Scientist: The target is a carboxypeptidase-like regulatory domain-containing protein from Bacteroidota, possibly just one domain of it. Its sequence is: MNKLSITLILFLISIGNLYSQERMIKGRVIAENLEILPFASIMVNDTIEVGKPDVNGYFQINVPVSEQKIIFICVGFEVTHLSLDEKCNEVEVIMMDAVTYDFITLKRVDKLRKKRFNNLSKLHKEAFKKGIFKTDKACYKQEFIPYYKKK

The starting design is an 83-residue minibinder: MKRLIIRIYKSPEMKESLADIHRKVNDVLMAIEGLKFLNQRSSEDEKGRLVFVLEYAAEDPEEVVEGLKSLGLEDIIEVEIEQ

A model of the two together, with the target as the first chain:
């Protein structure tokens, strides 16, 4: 038996396993008023739905270990963009209501949206205190994406 | 009320993200009265595009058709009205 051939085969198997590894992410999806959101779509790579919450807002998804971005999409709500590392596997998220603002600029709309965005950590703690979430702060980072684009 | 099916087609090479398209559609739909949300799902068409599907019960489905036309996205948004 050629030791070099065995070593090469074991190395190739190890590389294959690393690239195909998946991890489980679980959590819950709720709204700013702390109500359950069962109809969200959980997406990766802008085109791949990896799961949906159940009727109680709980979800369990499998993603590549290297996946660092997921989004939550639900009618009536702003799209939620999360960044996470491989150690963040409990994802409890509050989706912001989509609100239509009449007679003000997009820049002013973003100011109002940013104020609500900055309050999400307080709502996360409230959800924890009420037993809705398991943790009092997120392990992920949520992105604020302005509607107004400077030219 | 009639059943309304809105299909959003998203391919990987498109410049506009699904999130941006969804926001524009959502803004139109939120301005229309008499819509009852039924379901949100996704699928893949024969060309490999993501097909993001929104289902509603609508009192005035033609108002939805006209509202979505204002987005100028008819090449990626289809609306089907069922009885």
């Amino acid at each position: 038996m050629n030791k070099l051939s065995i070593t090469l085969i074991l190395f190739l198997i190890s590389i294959g396993n690393l690239y195909s590894q998946e991890r489980m992410i679980k959590g819950r999806v709720i709204a700013e008023n702390l109500e359950i959101l069962p109809f969200a779509s959980i997406m990766v790579n802008d085109t791949i739905e990896v799961g949906k919450p159940d009727v109680n807002g709980y979800f369990q998804i499998n993603v590549p270990v290297s996946e660092q971005k997921i989004i939550f999409i639900c009618v009536g709500f702003e799209v939620t963009h999360l960044s996470l590392d491989e150690k963040c596997n409990e994802v409890e998220v509050i989706m912001m209501d989509a609100v239509t603002y009449d007679f003000i600029t997009l820049k002013r709309v973003d100011k109002l949206r940013k104020k609500r965005f900055n309050n999400l950590s307080k709502l996360h703690k409230e959800a924890f205190k009420k037993g809705i979430f398991k943790t009092d702060k997120a392990c992920y980072k949520q992105e604020f994406i302005p509607y107004y684009k400077k030219k | 009320m009639k059943r309304l099916i809105i299909r959003i087609y998203k391919s990987p090479e498109m410049k506009e993200s699904l999130a941006d398209i969804h926001r524009k559609v959502n803004d139109v739909l939120m301005a229309i009265e008499g819509l009852k949300f039924l379901n949100q799902r996704s699928s893949e068409d024969e060309k490999g595009r993501l097909v993001f599907v929104l289902e509603y019960a609508a009192e005035d489905p033609e108002e939805v058709v006209e509202g979505l036309k204002s987005l100028g996205l008819e090449d990626i948004i289809e609306v089907e009205i069922e009885q």

Where does it sit?

Colleague: Its first helix and neighbouring strands cover a hydrophobic patch around target F39, I73, V75 and V79, bordered by polar D46, T47 and E49. All structures and outcomes here come from computation rather than experiment.

Scientist: Each trial mutates the best binder so far, the incumbent. Is binding better after L38E with S42D?

Colleague: No, it's predicted to be far worse, with no reliable pose. On the binder's second strand, L38 only grazes target F39, while S42 hydrogen-bonds to target E49. Aspartate could repel that glutamate, though the mutations aren't tested separately.

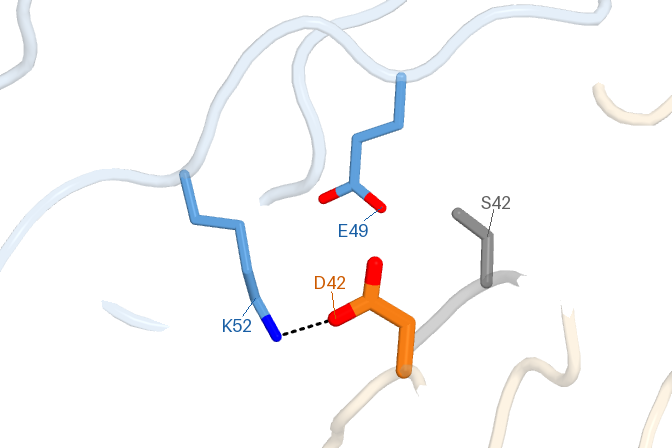
S42D beside target E49 and K52, with the old side chain gray, the new one orange and target residues blue. Dashes in these pictures mark polar contacts in a single prediction; the description keeps to bonds found in a majority of the models.

Scientist: Is binding enhanced by R23I with N26Y?

Colleague: No, greatly diminished in the prediction, and the placement is uncertain. In the incumbent's first helix, R23 rests on target Y147 and N26 hydrogen-bonds to the backbone of target G76. Tyrosine may be too bulky there.

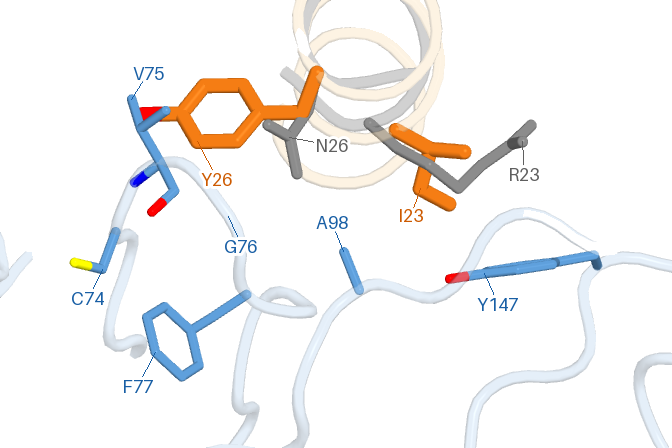
N26Y and R23I, overlaid on the earlier pose, near target G76, F77 and Y147.

Scientist: How do P12K and L18M affect the favourability of binding?

Colleague: It's computed to go down. Loop residue P12 just brushes target T47, while helical L18 contacts target I73 and makes a backbone hydrogen bond to target D46. Without a dependable pose for the variant, the cause is unclear.

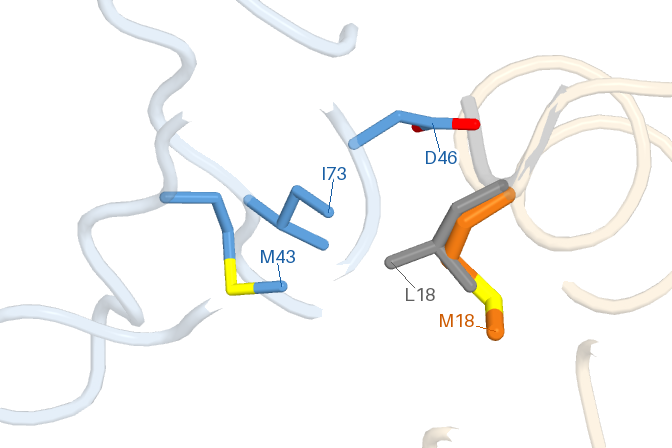
L18M near target M43, D46 and I73.

Scientist: Is L18I likely to make the binder stickier?

Colleague: No, the prediction is about unchanged. Isoleucine keeps both of leucine's interactions and adds packing against target D46, so the two isomers seem interchangeable. The incumbent stays.

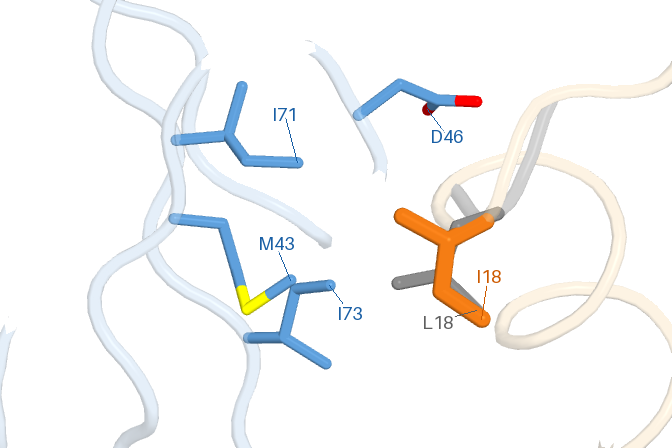
L18I near target D46 and I73.

Scientist: Does E44N gain or lose affinity against the incumbent?

Colleague: It gains predicted affinity and is carried forward. E44, on the second strand, has no steady partner, whereas asparagine hydrogen-bonds to the backbone of target T47. Removing a negative charge near the target's acidic edge may help too.

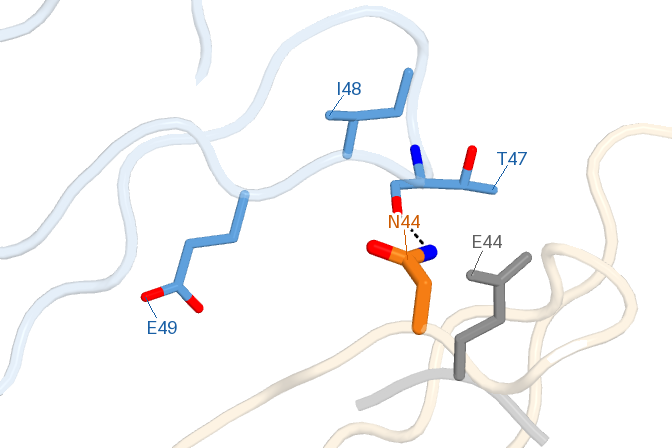
E44N beside target T47, I48 and E49.

Scientist: With M30V and S42L, does the binder become less sticky?

Colleague: Yes, much less in the model, which can't place it confidently. Helical M30 lies against target A98 and V99, and valine has less reach. Leucine also can't replace serine's hydrogen bond to target E49. Either could matter.

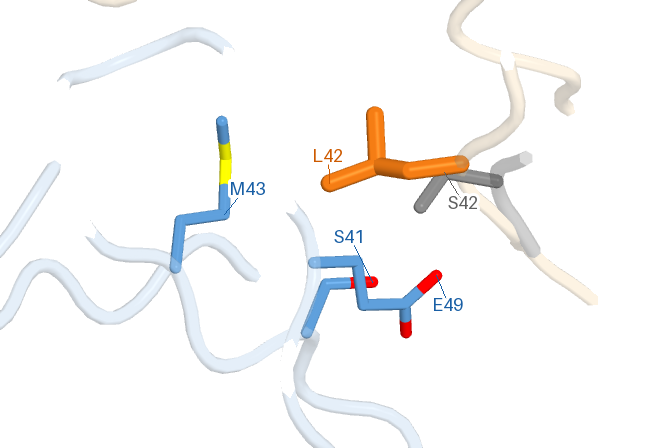
S42L near target S41, M43 and E49.

Scientist: Is binding better after L18I with H22F?

Colleague: Far better, by prediction, and both enter the incumbent. I18 still touches target I73 but drops the bond to D46. In the same helix, F22 gives up histidine's hydrogen bonds to the target backbone at C74 and F77, and packs against I73, C74 and V75. Binder K10 also loses its salt bridge to target D46. Since L18I alone was neutral earlier, I infer that the gain comes mainly from a nonpolar ring suiting this patch.

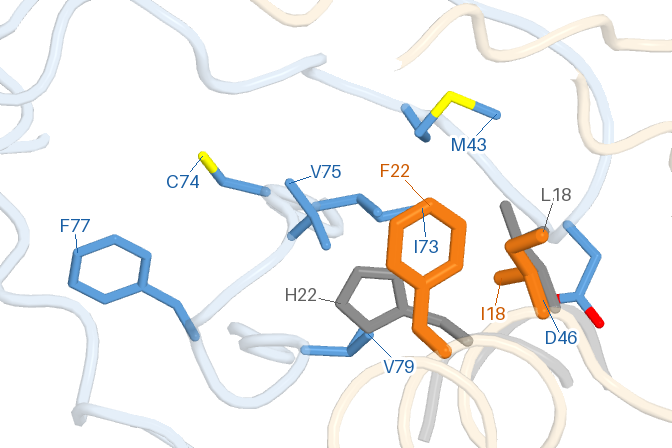
H22F and L18I near target I73, C74, V75 and V79.

Scientist: Do M30K and S42M enhance binding?

Colleague: No, predicted binding is sharply diminished. K30 trades contact with target V99 for a hydrogen bond to the backbone of G76. M42 touches target S41, M43 and E49 but lacks serine's bonds to S41 and E49, and binder N44 loses its bond to T47. The extra packing apparently doesn't compensate.

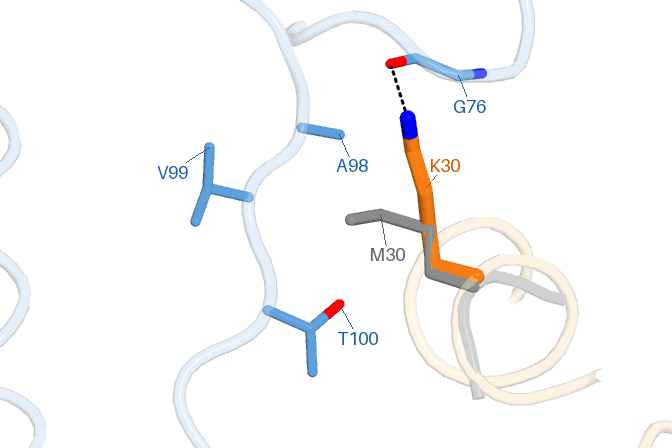
M30K near target G76, A98, V99 and T100.

Scientist: What do A19S and R23D do to the favourability of binding?

Colleague: It goes down in the model. Both helix positions keep their target partners, V79 and Y147 respectively, and S19 adds a hydrogen bond to target H81. The contacts don't explain the drop.

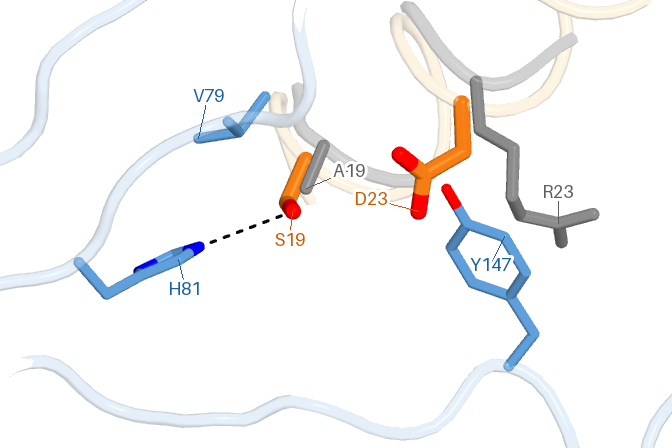
A19S and R23D near target V79, H81 and Y147.

Scientist: Are F37W and Q40L likely to make it stickier?

Colleague: No, it's predicted to be far less sticky, with no trustworthy pose. On the second strand, F37 sits against target F39 and V75, while Q40 hydrogen-bonds to target S41 and the backbone of F39, I73 and V75. Leucine can't supply that network, and tryptophan may crowd its neighbours.

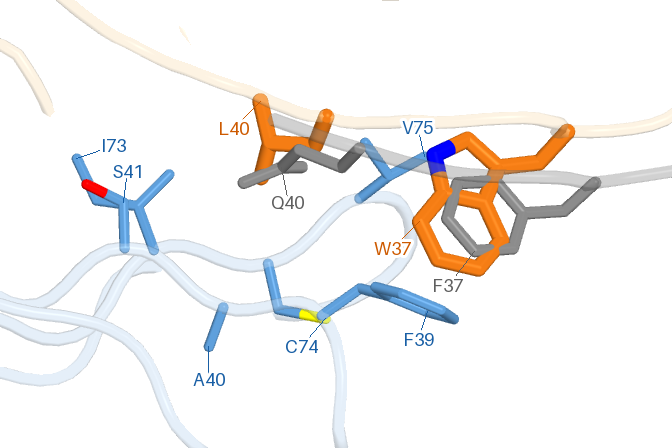
Q40L and F37W near target F39, S41, I73 and V75.

Scientist: Does K10Y with P12K gain or lose affinity?

Colleague: Neither, as computed, so the incumbent stands. Position 10, on the first strand, shifts its contact from target D46 to T47, and K12 touches T47 as proline does. This edge seems tolerant.

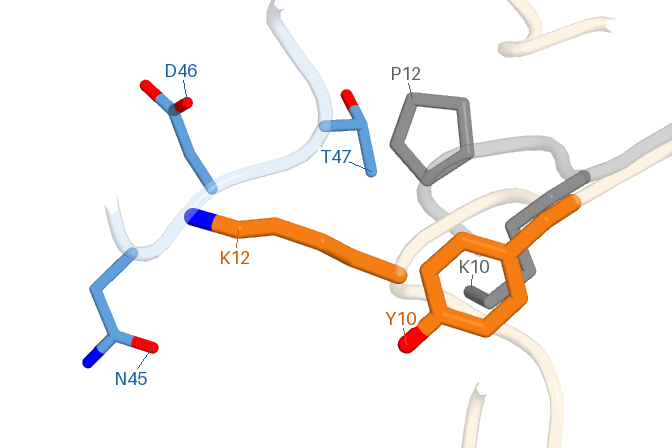
P12K and K10Y near target N45, D46 and T47.

Scientist: Does D27L make the binder less sticky?

Colleague: No, it's modelled as about equally sticky and isn't kept. Helical D27 scarcely reaches target T100. Leucine packs against it, but that brings no clear benefit.

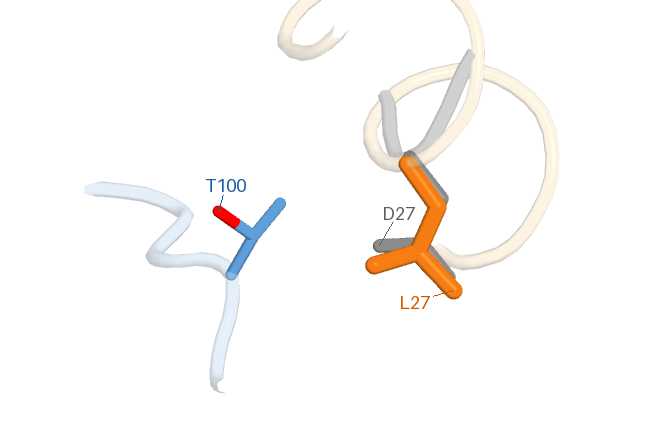
D27L beside target T100.

Scientist: Is binding better after I18H with F37L?

Colleague: No, the prediction is far worse. H18 makes a backbone hydrogen bond to target D46 but loses I73, and L37 keeps target F39 but loses V75. Both changes uncover the hydrophobic patch, which plausibly accounts for the loss.

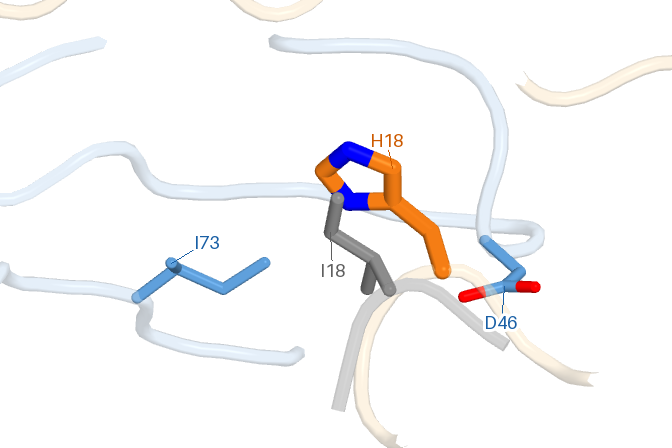
I18H near target D46 and I73.

Scientist: Is binding enhanced by A19Q with F37M?

Colleague: No, it's computed to be diminished. Q19 extends beyond target V79 to I145 and Y147, hydrogen-bonding to the backbone of I145. M37, however, loses target V75, which may outweigh those additions.

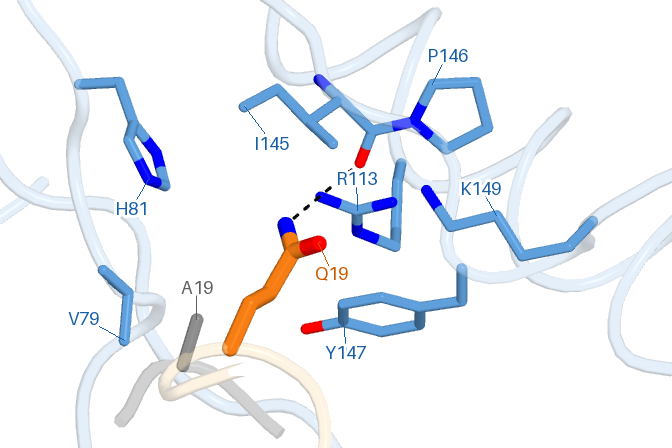
A19Q near target V79, I145 and Y147.

Scientist: How is favourability affected by I18E with L50I?

Colleague: It falls steeply in the prediction, and the pose is unresolved. I18 covers target I73, and L50, on the third strand, meets target M43 and T47. A carboxylate between nonpolar I73 and acidic D46 could be costly, though L50I may contribute.

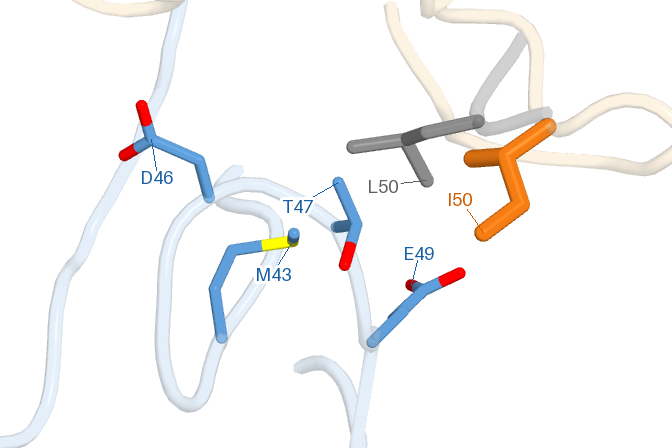
L50I, overlaid on the earlier pose, near target M43, T47 and E49.

Scientist: Are A19V and M30N likely to make the binder stickier?

Colleague: Yes, it's predicted to be stickier, and both are kept. Alanine touches only target V79, whereas valine also reaches I145 and Y147. N30 exchanges methionine's packing for hydrogen bonds to target T100 and the backbone of A98. Each looks suited to its surroundings, but their shares can't be separated.

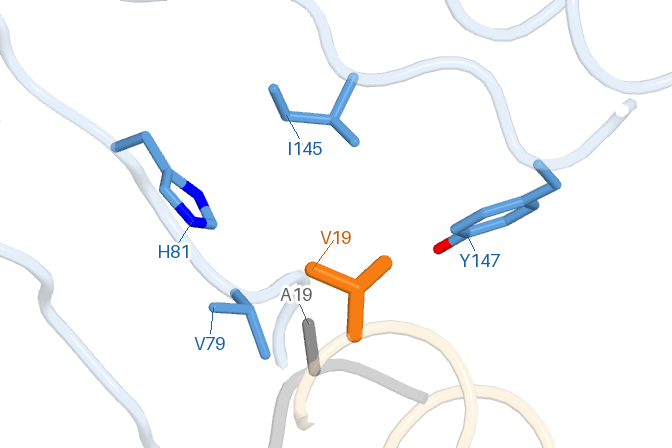
A19V near target V79, I145 and Y147.

Scientist: Does F37Q with S42E gain or lose affinity?

Colleague: It loses a great deal of predicted affinity. Q37 keeps target F39 but loses V75. E42 forms a salt bridge with target K52, yet sits close to the like charge of E49, and binder N44 again loses its bond to T47. Repulsion and lost packing may both contribute.

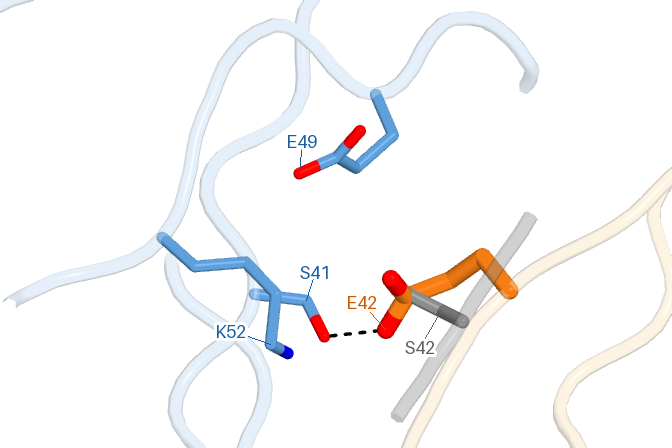
S42E near target S41, E49 and K52.

Scientist: Which design is best overall?

Colleague: The one carrying L18I, A19V, H22F, M30N and E44N, with a confident modelled interface and far better predicted binding than the start: MKRLIIRIYKSPEMKESIVDIFRKVNDVLNAIEGLKFLNQRSSNDEKGRLVFVLEYAAEDPEEVVEGLKSLGLEDIIEVEIEQ

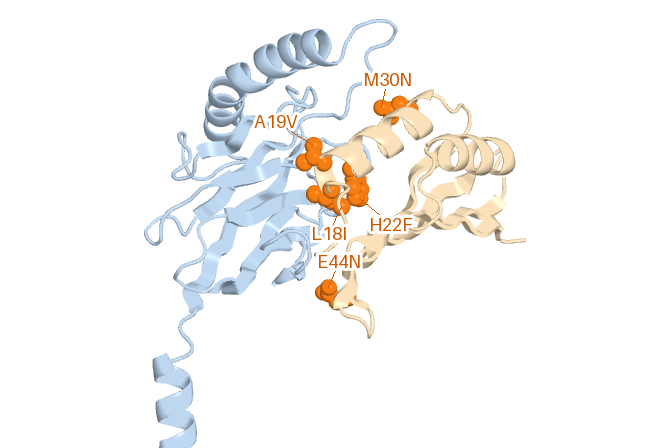
The final complex, with the target pale blue, the binder pale orange and side chains that differ from the start as orange spheres.

Scientist: So what does this target want from a binder?

Colleague: The predictions favor nonpolar cover over its hydrophobic patch: isoleucine or leucine at binder position 18 against target I73, phenylalanine at 22 over I73, V75 and V79, valine at 19 reaching I145 and Y147, and phenylalanine at 37 spanning F39 and V75. Binder L50, F52 and L54 complete that cover.

They also favor neutral hydrogen-bonding side chains: binder N26, N30, Q40 and N44 for the target's backbone, and a small serine at 42 for target S41 and E49. Binder positions 10, 12 and 27 appear more forgiving.

They disfavor acidic or bulky residues at 42, polar ones at 18, and replacing F37 or Q40, although those warnings all come from paired mutations. Extra contacts alone don't ensure better predicted binding.